The target is a Sigma70/sigmaF-like protein: MEVFMDKERIKKAGRYLNDLGDRKRRINILKKEIAILKESEKYSEINFNELGFKIKTSPKGLDDMIINSEQQILLKESEIEYIEKRLKIVYSYMQELESDEREIIRLRYFYDINNKMTMTKIASQVNCCRWNVYRKLDNALWKLSGMLSIF

The starting design is a 92-residue minibinder: MSDEEGEEFAERLRAALLEIIAEADDPDDAIKEMAEGMPEDLREVLRAALRLYNGDPDADEEFDEAARRLAENIDDLPPTFEMMLRDLGVID

Co-folded model of the target and the binder:
Amino acid sequence: MEVFMDKERIKKAGRYLNDLGDRKRRINILKKEIAILKESEKYSEINFNELGFKIKTSPKGLDDMIINSEQQILLKESEIEYIEKRLKIVYSYMQELESDEREIIRLRYFYDINNKMTMTKIASQVNCCRWNVYRKLDNALWKLSGMLSIF
Amino acid sequence: MSDEEGEEFAERLRAALLEIIAEADDPDDAIKEMAEGMPEDLREVLRAALRLYNGDPDADEEFDEAARRLAENIDDLPPTFEMMLRDLGVID
């Protein structure tokens, strides 16, 4: 507390890490959606050819359907790649934190789906009281905001 | 803040602080640690919460008045306290 820590800077860093953590947890959902889209393309192509069924829309309608599916796949793959690149950068900056600070950030923001810990449980894991976990968390966010150029 | 919002805030704050104090091995020391470096309105709330925990007479009125004063300055909460209170559902 002797070092001035800007409240808005800490809040911005926290929001950034929350969003990135949420995106990290969505990677498996995005992969599942890609798999469904790829299987849907396969099913539509097979069913269309085998049944002799013709779509009553113009040829443009069929082209739009195929292009839309491919565009969705590419967008989702690009999103996964972006998330993974940002995670790599943030994890690298986290190595500059003290070990307990790093563990608190990891457990608070980058937990796996269904593994979110309460601050009480995090406190137990890093061997300090819940209040000191919050102090260490603020300090970690301050350090990360500087490394991430969040001001 | 409306009177009803102020009463809800005070109720939630009371529950949150008493939970934290009850978890501590030494309630007096826990409050001292939390109060370190904090502004006076927060220190008053923390002292009143300790008196509530100890069952002191008049602690209810002391706490409600301190909580109301804190609510008037809710936007000025120190970042550590703001994050904790948001996690505990005291503030949005």

The site is helical, with the target's aromatic W131 and Y134 surrounded by its positively charged K7, K11, R108, R130 and R135. The binder lays helix 5 across the two rings, reaches W131 from helix 2 and the following loop, and meets several of the charges with acidic side chains. All structures and effects on binding here are a prediction model's presumably reasonable guesses, not measurements.

Round 1 makes E33→D + D76→S. The binder's E33, in helix 2, only grazes the target's C129, W131, N132 and R135, while D76, in a loop, brushes target K7. Predicted affinity increases, and this design becomes the baseline. D33 makes a backbone hydrogen bond to target R135, and S76 remains marginal. Elsewhere, binder E82 stops packing against target K7, and binder R86 no longer sits near the like charge of target K11. The new bond or the eased repulsion may help, but neither change can be credited alone.

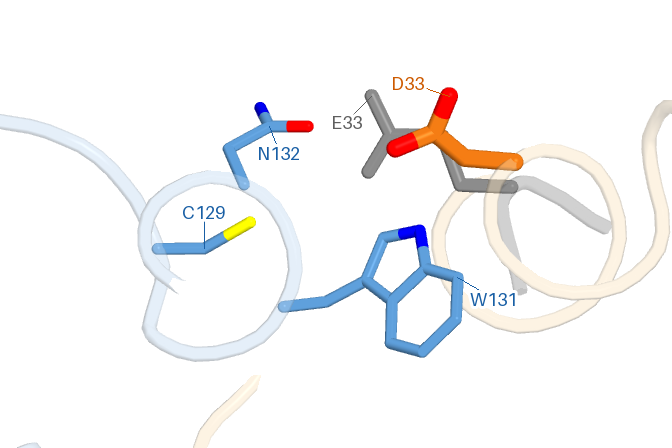
E33→D, with the old side chain in gray, the new one in orange, and target C129, W131 and N132 in blue. The close-ups each come from a single predicted structure, whose polar contacts are dashed; the text follows the consensus of the predictions, so the two can differ.

Round 2 tries Y53→H + F81→M. Binder Y53, in helix 3, has no lasting contact with the target, whereas F81, in helix 5, rests against target W131. Predicted affinity decreases sharply, and the binder can no longer be placed with confidence. Replacing two aromatic residues together may disturb both the fold and its binding face, though their shares cannot be separated.

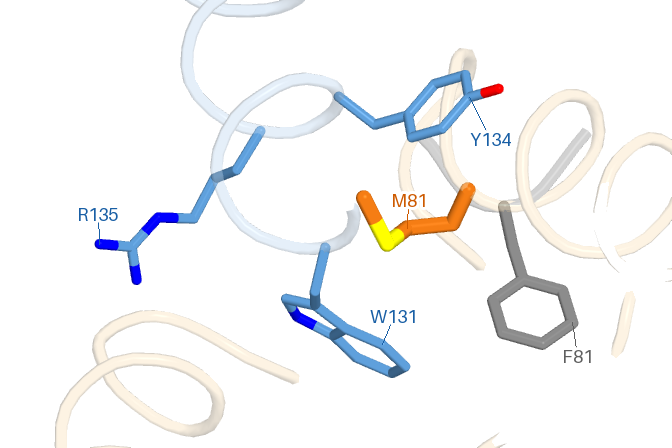
F81→M beside target W131, Y134 and R135.

In round 3, the changes are L13→A + D33→E. Binder L13, in helix 1, does not engage the target, and D33 has its backbone bond to target R135. The result is a large decrease in predicted affinity. The restored E33 keeps that bond, so the contacts do not explain the loss. Perhaps trimming leucine to alanine leaves a gap between the binder's own helices.

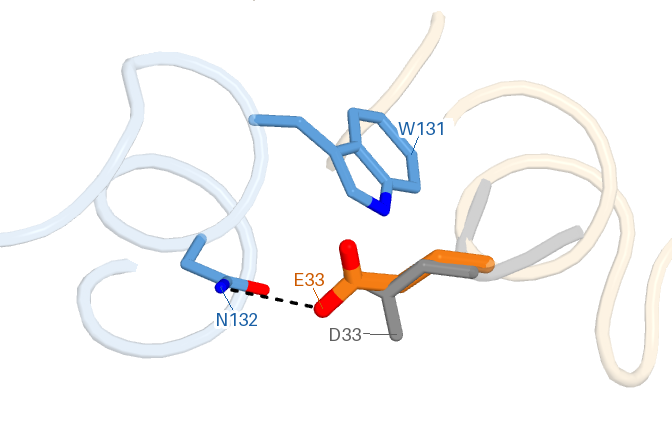
D33→E near target W131 and N132.

Round 4 combines L13→A + T80→P. While L13 is outside the interface, binder T80, early in helix 5, lies against target W131 and Y134 and hydrogen-bonds to target D138 through both backbone and side chain. Predicted affinity decreases steeply, with no reliable pose. Proline cannot donate hydrogen bonds, but L13→A also appears in the previous loss and could be responsible by itself.

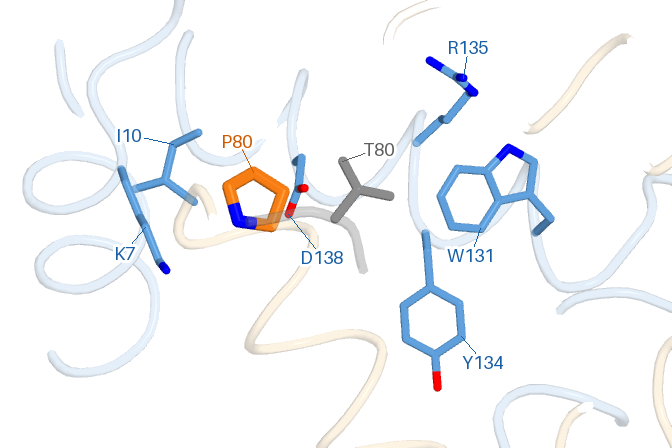
T80→P overlaid on the baseline pose, with target W131, Y134, R135 and D138.

Round 5 alters helix 5 with P79→E + E82→R + M84→D. Binder P79 packs against target K7 and I10, E82 forms salt bridges with target K7 and K11, and M84 covers target W131 and Y134. A large decrease in predicted affinity follows, and the binding geometry becomes uncertain. Each change has a plausible cost: two put charges where nonpolar groups sat, and E82→R points a positive side chain toward lysines.

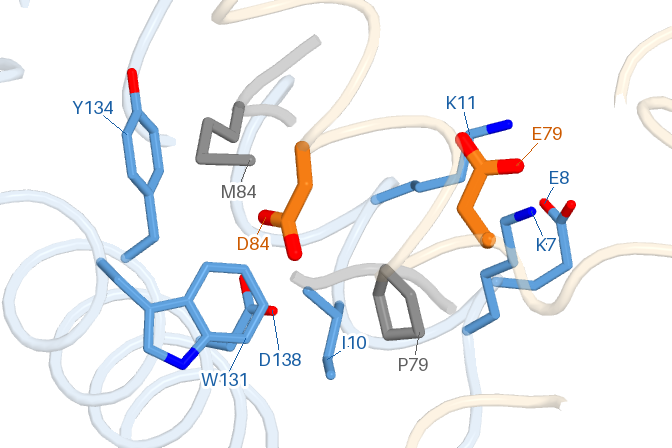
M84→D and P79→E on the baseline pose, among target K7, I10, W131 and Y134.

Round 6 tests A59→D + D87→R. Binder A59, in helix 4, has no regular partner on the target. D87, in helix 5, forms a salt bridge with target R108 and both hydrogen-bonds to and leans on target Y134. Predicted affinity decreases greatly, and no convincing complex emerges. Reversing the charge opposite R108 is the likeliest cause, although D59 could also unsettle the fold.

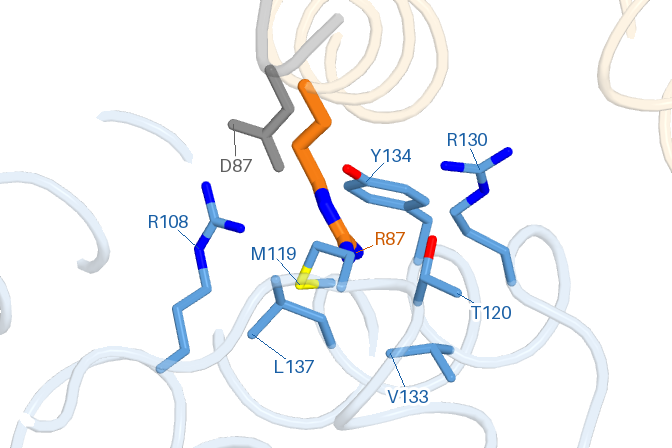
D87→R laid onto the baseline pose, with target R108, M119 and Y134.

Two loop positions change in round 7, E36→L + D75→S. In this baseline, binder E36 only skims target R135, and D75 makes a backbone hydrogen bond to target K7. The pair strongly decreases predicted affinity, leaving the binder's placement unresolved. A backbone bond need not depend on the side chain, so the cost may lie in altered loop shape or in less negative charge near a positive surface.

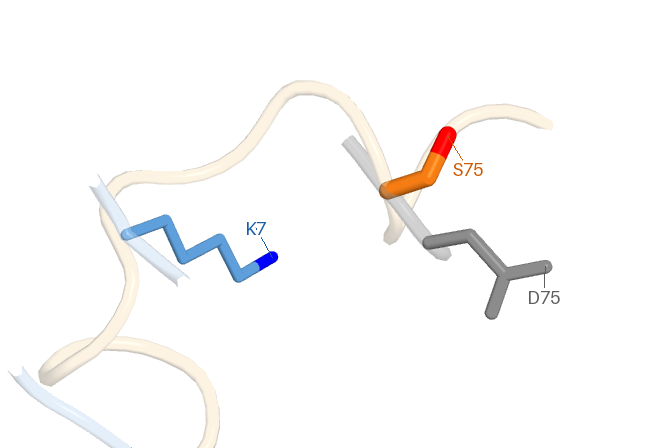
D75→S superimposed on the baseline pose beside target K7.

Round 8 brings A30→V + T80→P + F81→M. Binder A30, in helix 2, makes no steady contact across the interface. T80 touches both target rings and hydrogen-bonds to target D138, and F81 lies on target W131. Predicted affinity increases, and all three changes join the baseline. V30 stays off the target, P80 packs against W131, Y134 and D138 without threonine's hydrogen bonds, and M81 keeps the contact with W131. Binder M83 leaves target R108 and gains target D138 and L141.

Proline often suits the first turn of a helix and methionine is flexible, so helix 5 may seat more snugly, perhaps with V30 firming up the fold. T80→P and F81→M each appeared earlier in a losing combination, which shows why a group's outcome cannot be assigned to each member.

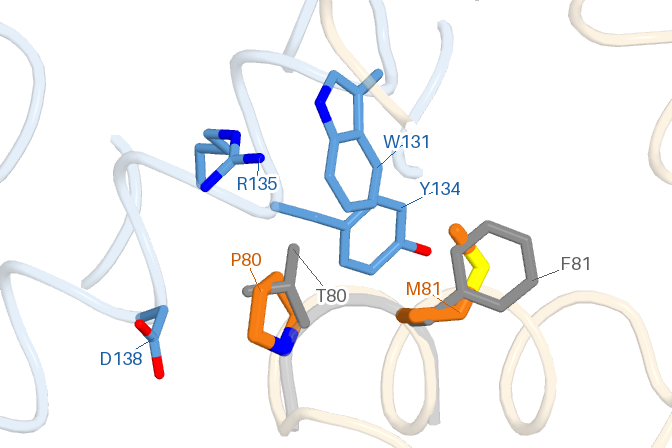
T80→P and F81→M facing target W131, Y134, R135 and D138.

Round 9 makes D75→E + S76→E in the loop before helix 5, where binder D75 has its backbone bond to target K7 and S76 hardly reaches that lysine. Predicted affinity decreases by a wide margin. Both glutamates keep those contacts, but others suffer: binder I20 loses its packing with target R130, E36 its backbone bond to target R135, and M83 its contact with target L141. Binder R86 again approaches target K11. The longer side chains may shift the whole binder, so adding acid near a lysine is no guarantee of a gain.

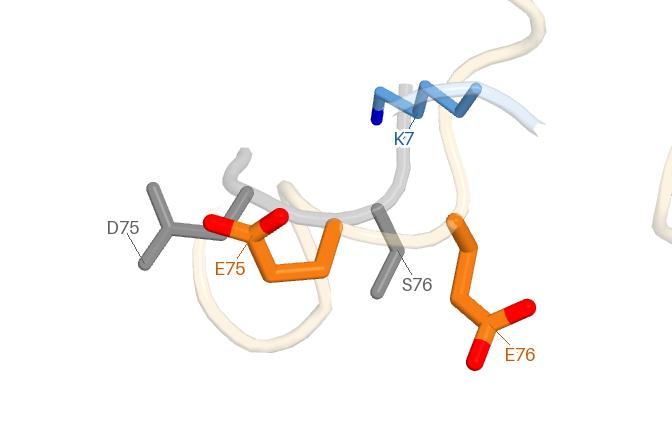
D75→E and S76→E next to target K7.

Round 10 spans three helices with E19→R + M34→E + P80→S. Binder E19, in helix 1, forms a salt bridge with target R130. M34, in helix 2, sits against target W131, and P80 meets target W131, Y134 and D138. There is a steep decrease in predicted affinity, and no dependable pose. R19 probably repels R130, E34 puts a charge against a largely nonpolar ring, and S80 gives up proline's rigidity. Any of these could contribute.

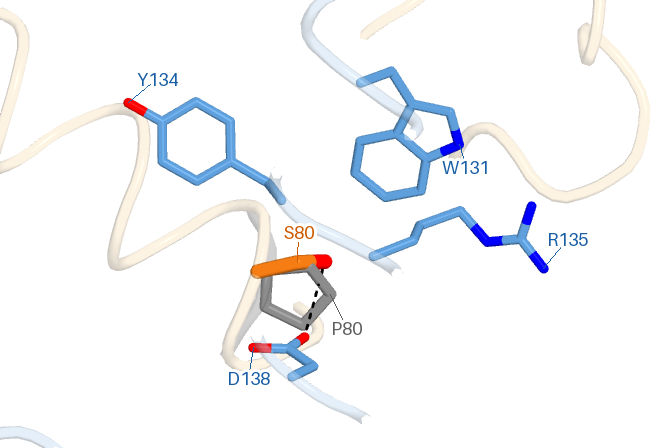
P80→S with target W131, Y134, R135 and D138.

In round 11, helix 5 receives D87→N + L88→Q. Binder D87 engages target R108 and Y134, while L88 lightly touches target R130. Predicted affinity decreases heavily, and the model cannot settle on an arrangement. Asparagine is close to aspartate in shape but has no charge, which suggests that the salt bridge matters. Making L88 polar may also weaken the binder's internal packing.

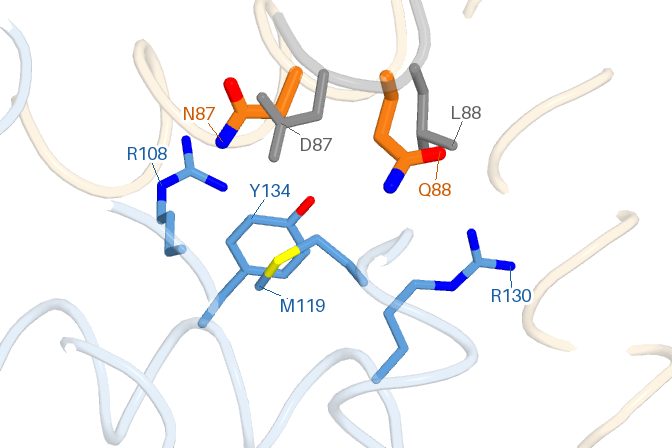
D87→N and L88→Q on the baseline pose, with target R108, M119, R130 and Y134.

Round 12 tries M38→L + S76→E + M83→W. Binder M38 reaches target W131 from a loop, S76 grazes target K7, and M83 nestles among target Y134, L137, D138 and L141. The decrease in predicted affinity is large, with no trustworthy contacts to inspect. Tryptophan may be too bulky for the space methionine fills. However, branched L38 could also fit poorly, and S76→E was part of the loss in round 9.

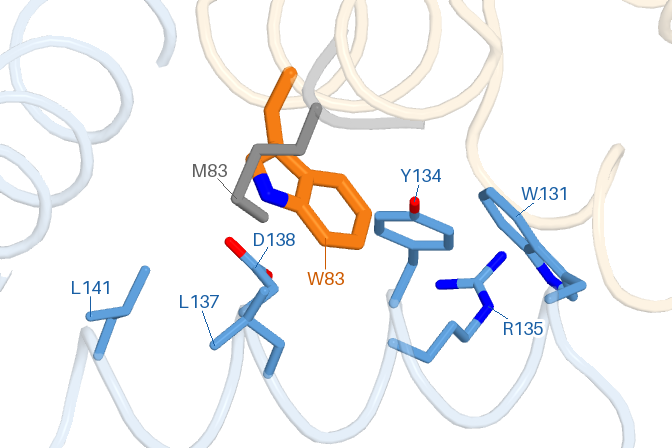
M83→W overlaid on the baseline pose amid target Y134, L137, D138 and L141.

Round 13 pairs E19→Q + M38→Y. Binder E19 supplies a negative partner for target R130, and M38 lies alongside target W131. Predicted affinity decreases sharply, and the pose is uncertain. Glutamine cannot keep the salt bridge, and a rigid tyrosine ring may crowd W131, so either change could account for the result.

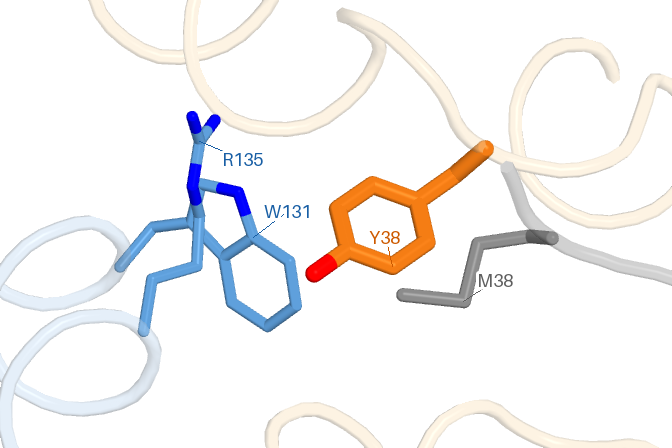
M38→Y near target W131 and R135.

Round 14 introduces I20→F + L77→A. Binder I20, in helix 1, packs against target R130, and the loop residue L77 makes a backbone hydrogen bond to target K7. Together they greatly decrease predicted affinity, and the binder has no clear position. Phenylalanine may be too large beside R130, while alanine may remove the bulk that holds the loop in shape.

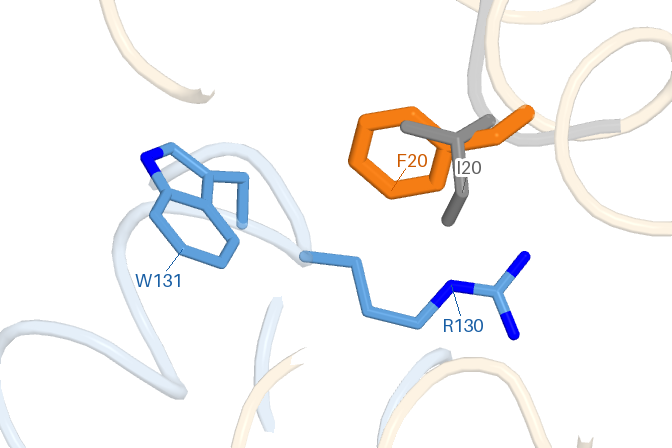
I20→F laid onto the baseline pose, with target R130 and W131.

Round 15 makes E19→Q + D87→G. Binder E19 pairs with target R130, and D87 with target R108 and Y134. Predicted affinity shows a large decrease, without a credible bound structure. Losing two salt bridges is a likely reason, and glycine may also loosen helix 5.

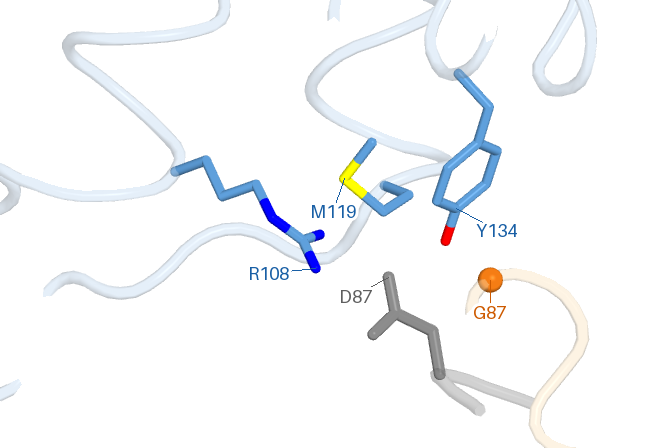
D87→G on the baseline pose, with target R108, M119 and Y134.

The best design overall comes from round 8 and carries A30→V + E33→D + D76→S + T80→P + F81→M. Its predicted affinity is far higher than the starting design's, and its interface is modelled with confidence.

The final sequence is: MSDEEGEEFAERLRAALLEIIAEADDPDDVIKDMAEGMPEDLREVLRAALRLYNGDPDADEEFDEAARRLAENIDSLPPPMEMMLRDLGVID

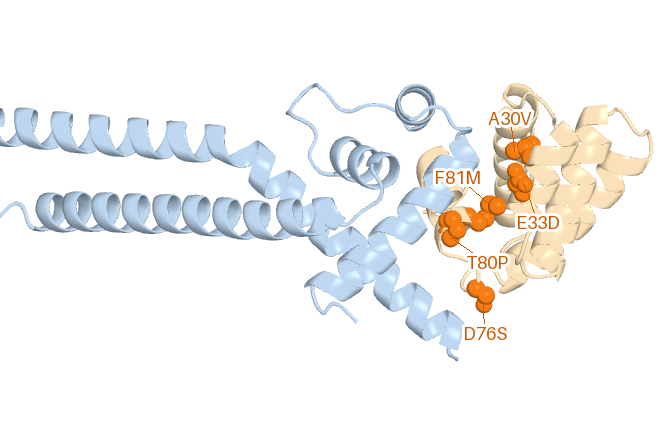
The final complex, with the target in pale blue, the binder in pale orange, and side chains that differ from the start as orange spheres.

For this target, the predictions favor a nonpolar patch bordered by well-placed acids. The binder's flexible M34, M38, M81 and M84 surround target W131, compact P80 meets both target rings, M83 reaches target Y134, L137 and L141, and P79 covers target K7 and I10. Around that patch, binder E19 and E23 pair with target R130, supported by packing from I20, while E82 pairs with target K7 and D87 with target R108 and Y134. Backbone bonds complete the interface, from binder D33 to target W131 and R135, from E36 to target R135, and from D75 and L77 to target K7.

The predictions disfavor combinations that neutralize or reverse those acids, put charge into the patch, or place large rings at binder positions 20, 38 or 83. They also disfavor those that shrink binder L13 or L77, or put glutamate in place of the small S76. Because every round changes several residues, these preferences are better supported as a pattern than at any single position.